Side-chain changes in a minibinder against a RelE/ParE family toxin

The starting design, an 80-residue minibinder, rested its first helix and third strand against a largely helical face of a type II toxin-antitoxin system RelE/ParE family toxin from Pseudomonadota. All structures and outcomes described here were computed, and none was measured experimentally.

Target: MPRLIWFPAALGDVQRAYRFLVTKNREAAQKAVGAIRSGVQILRHHPELGRPMEDMDREYREWLVDFGGSGYVILYRYDGEMVFIVAVRHQKEVGYTRVEKTLNP

Starting design: NPIDYKPKVKDDVISFKVNGKTVSLSLNKEVKLGEEKVSSIADEFLEFLEVMGYITEKEKKSISKEKFKEFLKKAHKALQ

Predicted complex (target, then binder):
Amino acid sequence: MPRLIWFPAALGDVQRAYRFLVTKNREAAQKAVGAIRSGVQILRHHPELGRPMEDMDREYREWLVDFGGSGYVILYRYDGEMVFIVAVRHQKEVGYTRVEKTLNP
Amino acid sequence: NPIDYKPKVKDDVISFKVNGKTVSLSLNKEVKLGEEKVSSIADEFLEFLEVMGYITEKEKKSISKEKFKEFLKKAHKALQ
């Protein structure tokens, strides 16, 4: 089973989503974070399920976490051994707020 | 104590270990952290850690809120 690592930017994306929702509806905020967590657990077991990114290295994939009327897209990288959670966005966002391409120089 | 109070700071992100796993918290360095605001951030982040599974409910109750708030203030100052 591959090891899974969260990039700091991806954790920040989830925290930003949580902070936005918790001021409006605490239950919705908890459900959103829970769904993202469950989606990441699926990727840990099935890292090839996400769609490859056309404009990035083939190791980068997107996975949609859909839970009714709301959804989040997980940008991750799978190199055959490790799953890196790179960024998270709401499905209605045009793009990611911050993408650390990798800390490889 | 599940929290290692040794932060690493880069940009507006504070990273530290919780039960041996690295977590990150984004803090706006331009926002002053008054007592009410730091308390709110601490409560929200500890709840976030529990919902994400970094800590158990029992561990969350064992965490000194005053110590964690002091940690956040110190780390926020390091962003400056």

From the binder's first helix, Phe45, Phe48, Val51 and Met52 together covered target Trp6, Val14, Gln15, Gln30 and Val33. Binder Glu47 formed a salt bridge with target Arg26 and hydrogen bonds to Tyr18 and Gln30. On the strand, the backbones of binder Ser24 and Ser26 hydrogen-bonded to target Gln15, the latter also to Arg19. Each candidate carried changes to the reference, meaning the best binder so far, initially the starting design.

(1) Relative to the reference, p.Asp12Glu, p.Leu25Ile and p.Ser26Trp together lowered predicted affinity. Binder Asp12, in a loop, had made no lasting contact, while on the third strand Leu25 had grazed target Gln15 and Ser26 had bonded to Gln15 and Arg19. The candidate could not be placed reliably, so its contacts were unknown and no single change could be blamed.

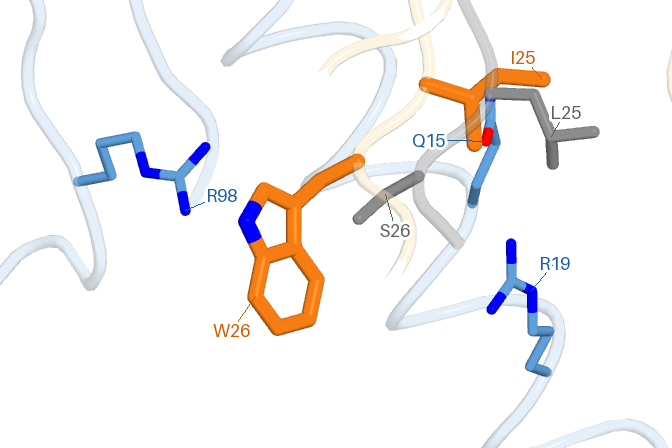
Changes p.Ser26Trp and p.Leu25Ile overlaid on the reference pose near target Gln15, Arg19 and Arg98, with old side chains gray, new ones orange and target residues blue. In every panel, a dashed line is a polar contact in that particular model; the text follows the consensus of the predictions, so the two can differ.

(2) The change p.Val51Trp was predicted to be a loser for binding. Binder Val51 had rested against target Gln30 and Val33, its backbone bonded to Arg37. No dependable binding geometry emerged with tryptophan, whose large, rigid ring was probably too bulky to fit between the two helices.

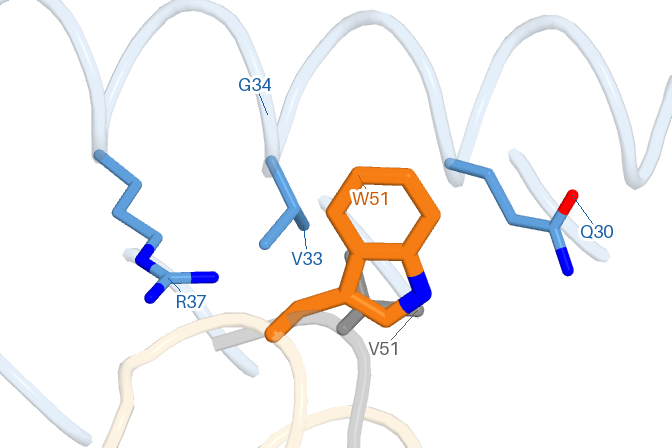
Change p.Val51Trp with target Gln30, Val33, Gly34 and Arg37.

(3) With p.Val23Leu, p.Glu44Arg and p.Met52Lys, the modelled association deteriorated sharply, and placement became uncertain. Binder Val23 had only brushed target Leu11, as Glu44 had Tyr18 and Arg19, whereas Met52 had lain against Trp6 and Val33. Positive charge beside an arginine or on a nonpolar patch could explain the loss, but these effects were not separated.

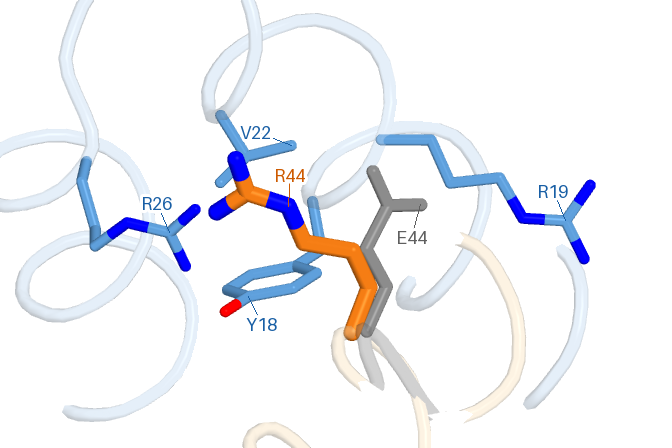
Change p.Glu44Arg overlaid on the reference pose, with target Tyr18, Arg19, Val22 and Arg26.

(4) With p.Ala78Glu, the binder was predicted to bind about as tightly as before. This position in its third helix made no sustained target contact with either residue, so the added charge presumably had little to act on. The change was not kept.

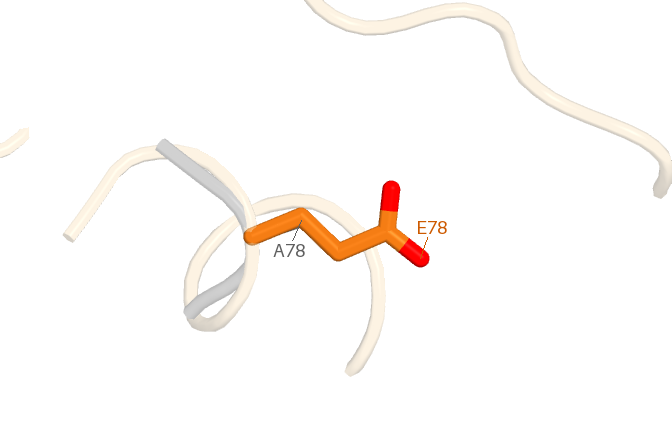
Change p.Ala78Glu, with no target residue near enough to be drawn.

(5) For predicted binding, the pair p.Leu25Ser and p.Met52Gln was detrimental. Binder Leu25 had scarcely met target Gln15, but Met52 had covered Trp6 and Val33, a surface better suited to a thioether than an amide. Both changes replaced hydrophobic side chains with polar ones, and either might have caused the poorly defined complex.

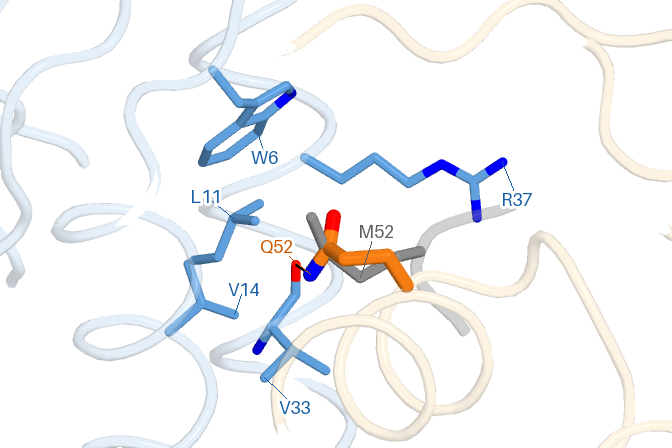
Change p.Met52Gln with target Trp6, Leu11, Val14, Val33 and Arg37.

(6) The combination of p.Ser15Tyr, p.Glu44Met and p.Phe48Ser was computed to bind far more weakly than the reference, with no settled orientation. Binder Ser15, on the second strand, had lacked stable contacts, and Glu44 had been marginal. Phe48, however, had lain across target Val14, Gln15 and Val33. Removing its ring was the likeliest cause, though this was not tested alone.

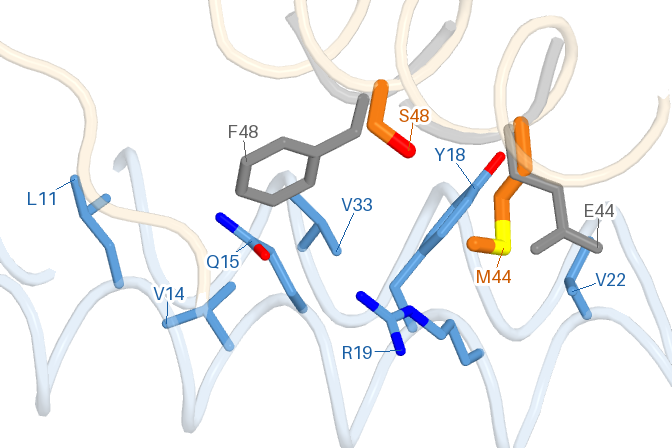
Changes p.Phe48Ser and p.Glu44Met overlaid on the reference pose, with target Val14, Gln15, Tyr18, Arg19 and Val33.

(7) Against the same baseline, p.Ser15Asn, p.Glu47Arg and p.Phe48Arg reduced predicted affinity. No trustworthy arrangement was obtained, leaving the explanation tentative. Reversing the charge of binder Glu47 would turn its attraction to target Arg26 into repulsion, and arginine in place of Phe48 would bring charge against target Val14 and Val33.

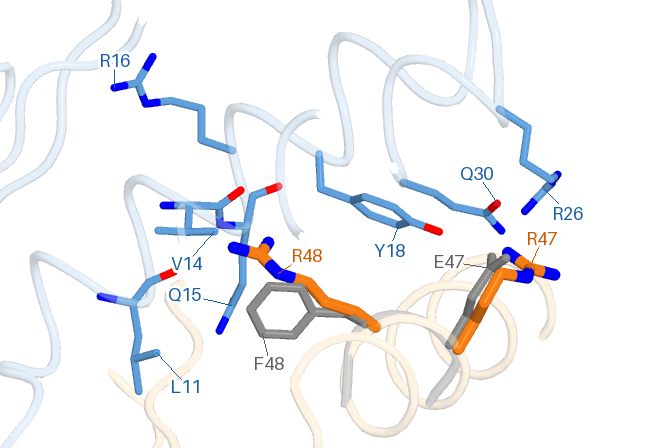
Changes p.Phe48Arg and p.Glu47Arg overlaid on the reference pose, with target Val14, Gln15, Tyr18, Arg26 and Gln30.

(8) The change p.Val51Ala was neutral for predicted binding and was not adopted. Alanine retained the packing against target Val33 and the backbone bond to Arg37. It no longer reached target Gln30, and binder Glu47 also lost its hydrogen bond to that residue. These contacts with Gln30 apparently contributed little.

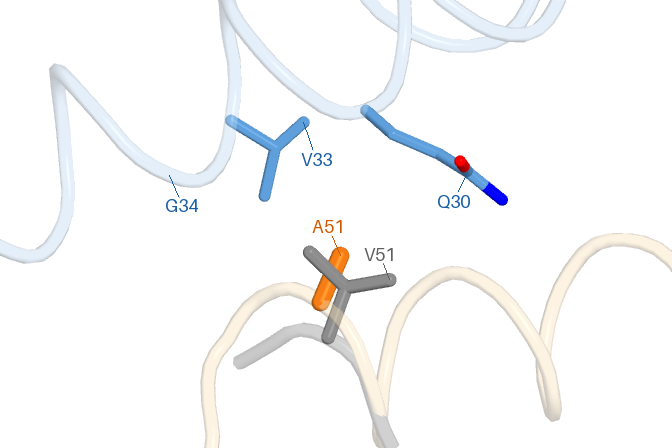
Change p.Val51Ala with target Gln30, Val33 and Gly34.

(9) With p.Lys10Ala, p.Ser26Asn and p.Phe48Tyr, the computed association worsened, and the docking was too uncertain to interpret. Binder Lys10, on the first strand, had held no steady contact, and Ser26 had bonded through its backbone. A tyrosine hydroxyl might have been costly to bury where Phe48 met target Val14 and Val33, but the other changes could also have contributed.

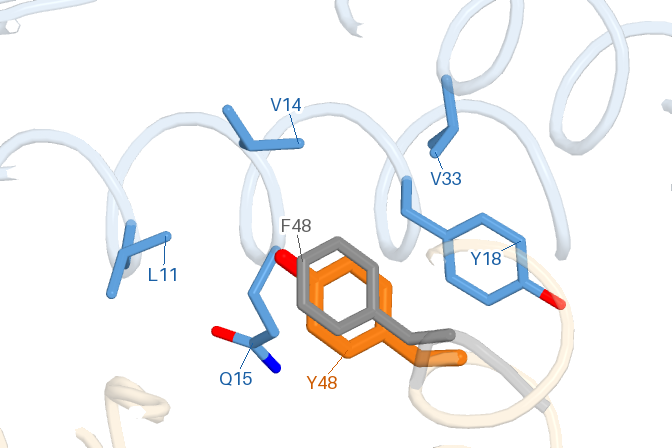
Change p.Phe48Tyr with target Leu11, Val14, Gln15, Tyr18 and Val33.

(10) With p.Val23Trp, p.Ser24Thr and p.Val51Asp, the binder was expected to bind much less tightly, and its position was unresolved. Binder Val23 had skimmed target Leu11, and Ser24 had sat against Pro8. Added bulk on the strand may have interfered, as may the cost of stripping water from an aspartate beside target Val33.

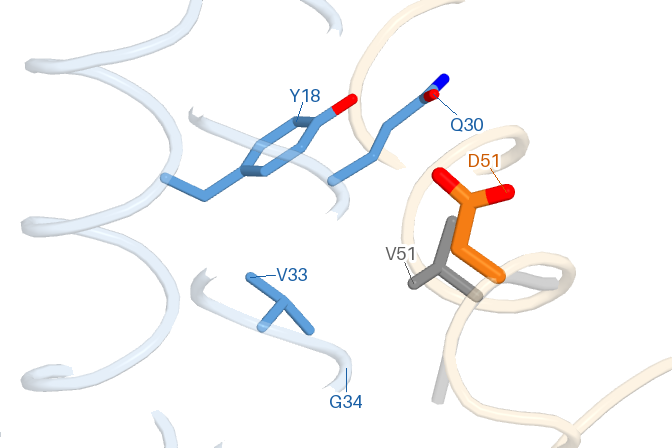
Change p.Val51Asp overlaid on the reference pose, with target Tyr18, Gln30, Val33 and Gly34.

(11) In terms of predicted binding, p.Ser26Phe was neutral. The binder gave up this residue's backbone hydrogen bonds to target Gln15 and Arg19, while the new ring settled against target Gly12, where the lack of a side chain leaves room. Gain and loss may have cancelled, and serine was retained.

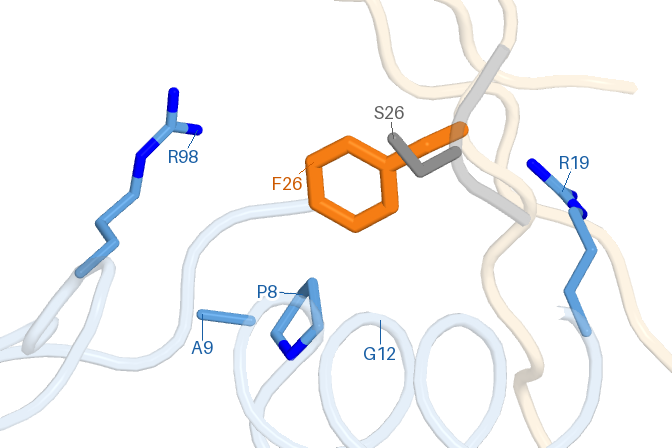
Change p.Ser26Phe with target Pro8, Ala9, Gly12, Arg19 and Arg98.

(12) The p.Leu25Lys candidate was weaker than the reference in predicted binding and had no well-defined placement. The slight contact of binder Leu25 with target Gln15 did not explain this. Since the candidates carrying isoleucine or serine here had also lost ground, leucine may have supported the binder's own fold.

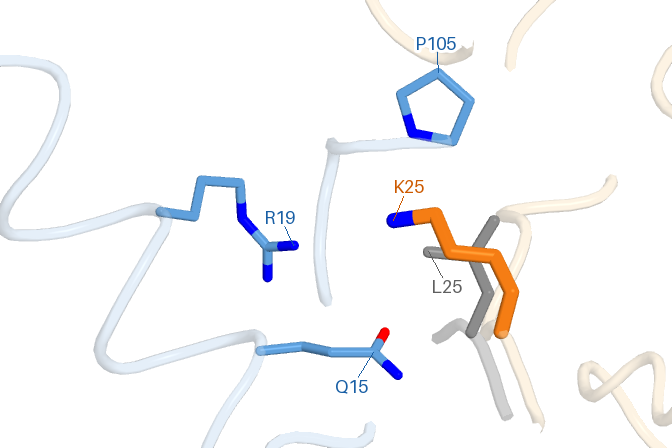
Change p.Leu25Lys with target Gln15, Arg19 and Pro105.

(13) Compared with the reference, p.Val51Leu raised predicted affinity greatly. Leucine preserved the contacts with target Gln30, Val33 and Arg37 and additionally reached Tyr18, although binder Glu47 lost its hydrogen bond to Gln30. Leucine, which also favors helices, seemed to fill space that alanine and valine left empty, without the bulk of tryptophan or the charge of aspartate. This candidate became the reference.

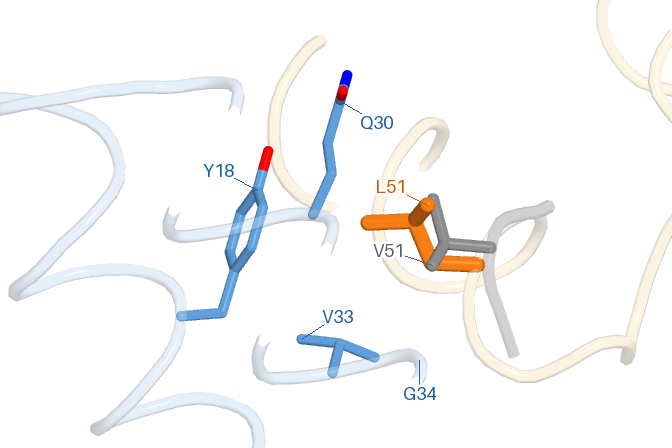
Change p.Val51Leu with target Tyr18, Gln30, Val33 and Gly34.

(14) The set of p.Ser26Thr, p.Phe45Ser and p.Glu59Gln was a predicted winner for binding, and all three were carried forward. Binder Ser26 had by then bonded only to target Gln15, and the Thr26 backbone regained Arg19, perhaps because threonine favors a strand conformation. Position 45 exchanged a glancing contact with target Gln15 for one with Arg19, position 59 in the second helix remained uninvolved, and binder Phe48 lost its packing against target Val33. No one change could be credited.

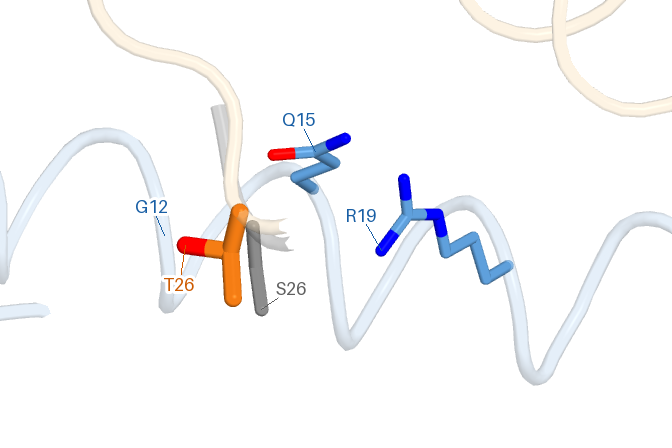
Change p.Ser26Thr with target Gly12, Gln15 and Arg19.

(15) With p.Lys10Glu, the modelled association declined, and the change was dropped. Neither residue at this binder position held a persistent target contact, and binder Glu47 even recovered its hydrogen bond to target Gln30. The contacts therefore did not account for the result.

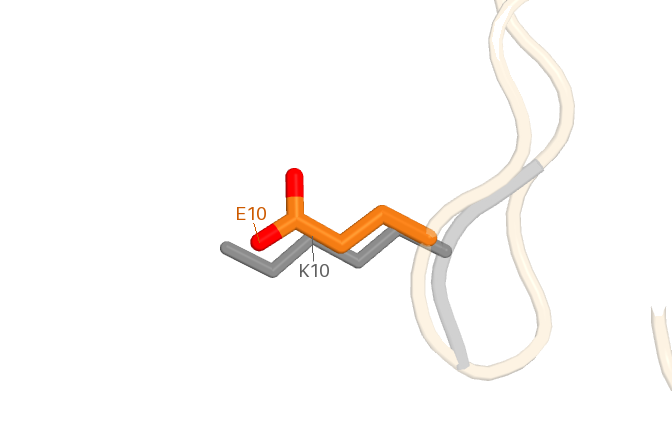
Change p.Lys10Glu, with no target residue within drawing range.

(16) With p.Tyr54Phe and p.Leu79Met, the binder was predicted to bind more tightly, giving a new reference. In the loop after the first helix, Tyr54 had only grazed target Trp6 and Leu11, whereas Phe54 packed against both. Binder Glu44 gained a salt bridge to target Arg19, and Glu47 regained its bond to target Gln30. Removing the hydroxyl plausibly suited the nonpolar patch, although a contribution from Met79, which made no steady contact, was not excluded.

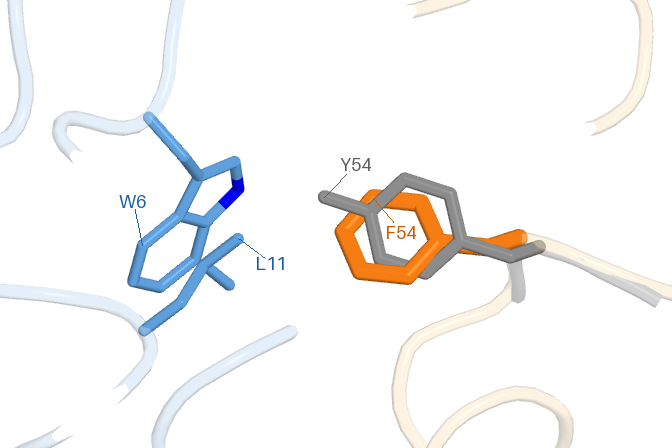
Change p.Tyr54Phe with target Trp6 and Leu11.

(17) As far as computed binding went, p.Val13Leu, p.Ser15Thr and p.Ile55Leu were jointly detrimental and were discarded. On the binder's second strand, Leu13 pressed against target Pro8, which valine had hardly reached, and Thr15 newly brushed it. Loop position 55 stayed out of contact. Binder Asp12 gained salt bridges to target Arg16 and Arg98, and Ser24 met target Leu11. These added contacts left the decline unexplained.

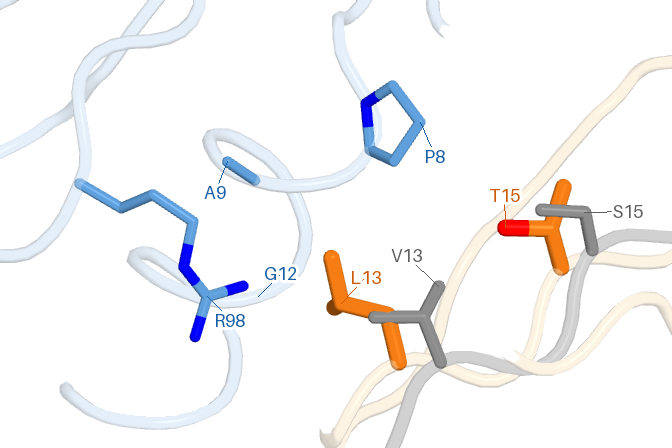
Changes p.Val13Leu and p.Ser15Thr with target Pro8, Ala9, Gly12 and Arg98.

Candidate 16 was the best overall, with a confidently modelled interface and far better predicted binding than the starting design. It carried p.Ser26Thr, p.Phe45Ser, p.Val51Leu, p.Tyr54Phe, p.Glu59Gln and p.Leu79Met.

Final design: NPIDYKPKVKDDVISFKVNGKTVSLTLNKEVKLGEEKVSSIADESLEFLELMGFITEKQKKSISKEKFKEFLKKAHKAMQ

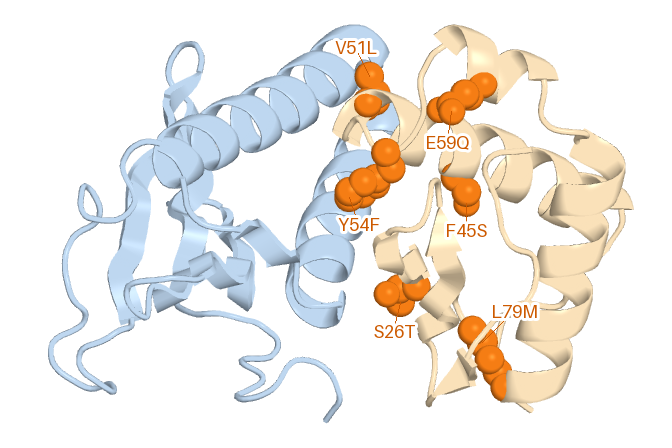
The final complex, with the target pale blue, the binder pale orange and side chains differing from the start shown as orange spheres.

The predictions favored a hydrophobic center on the binder. Leu51, the only change to improve predicted binding on its own, fitted against target Tyr18, Gln30 and Val33. Binder Phe48 covered target Val14, Gln15 and Tyr18, Met52 covered Trp6 and Val33, and Phe54 covered Trp6 and Leu11. Alongside them, the favored design used acidic side chains, with binder Glu44 paired to target Arg19 and Glu47 to Arg26. On the strand, binder Ser24 sat against target Pro8, and Thr26 offered its backbone to target Gln15 and Arg19.

The predictions also favored keeping binder Leu25 and Lys10, the latter hydrogen-bonded to the backbone of target Pro105 in the final model. They argued against tryptophan at binder position 51, lysine at 25 and glutamate at 10. Less certainly, because these changes came only in combinations, they disfavored polar or charged residues at 48, 51 and 52, and positive charge at 44 and 47.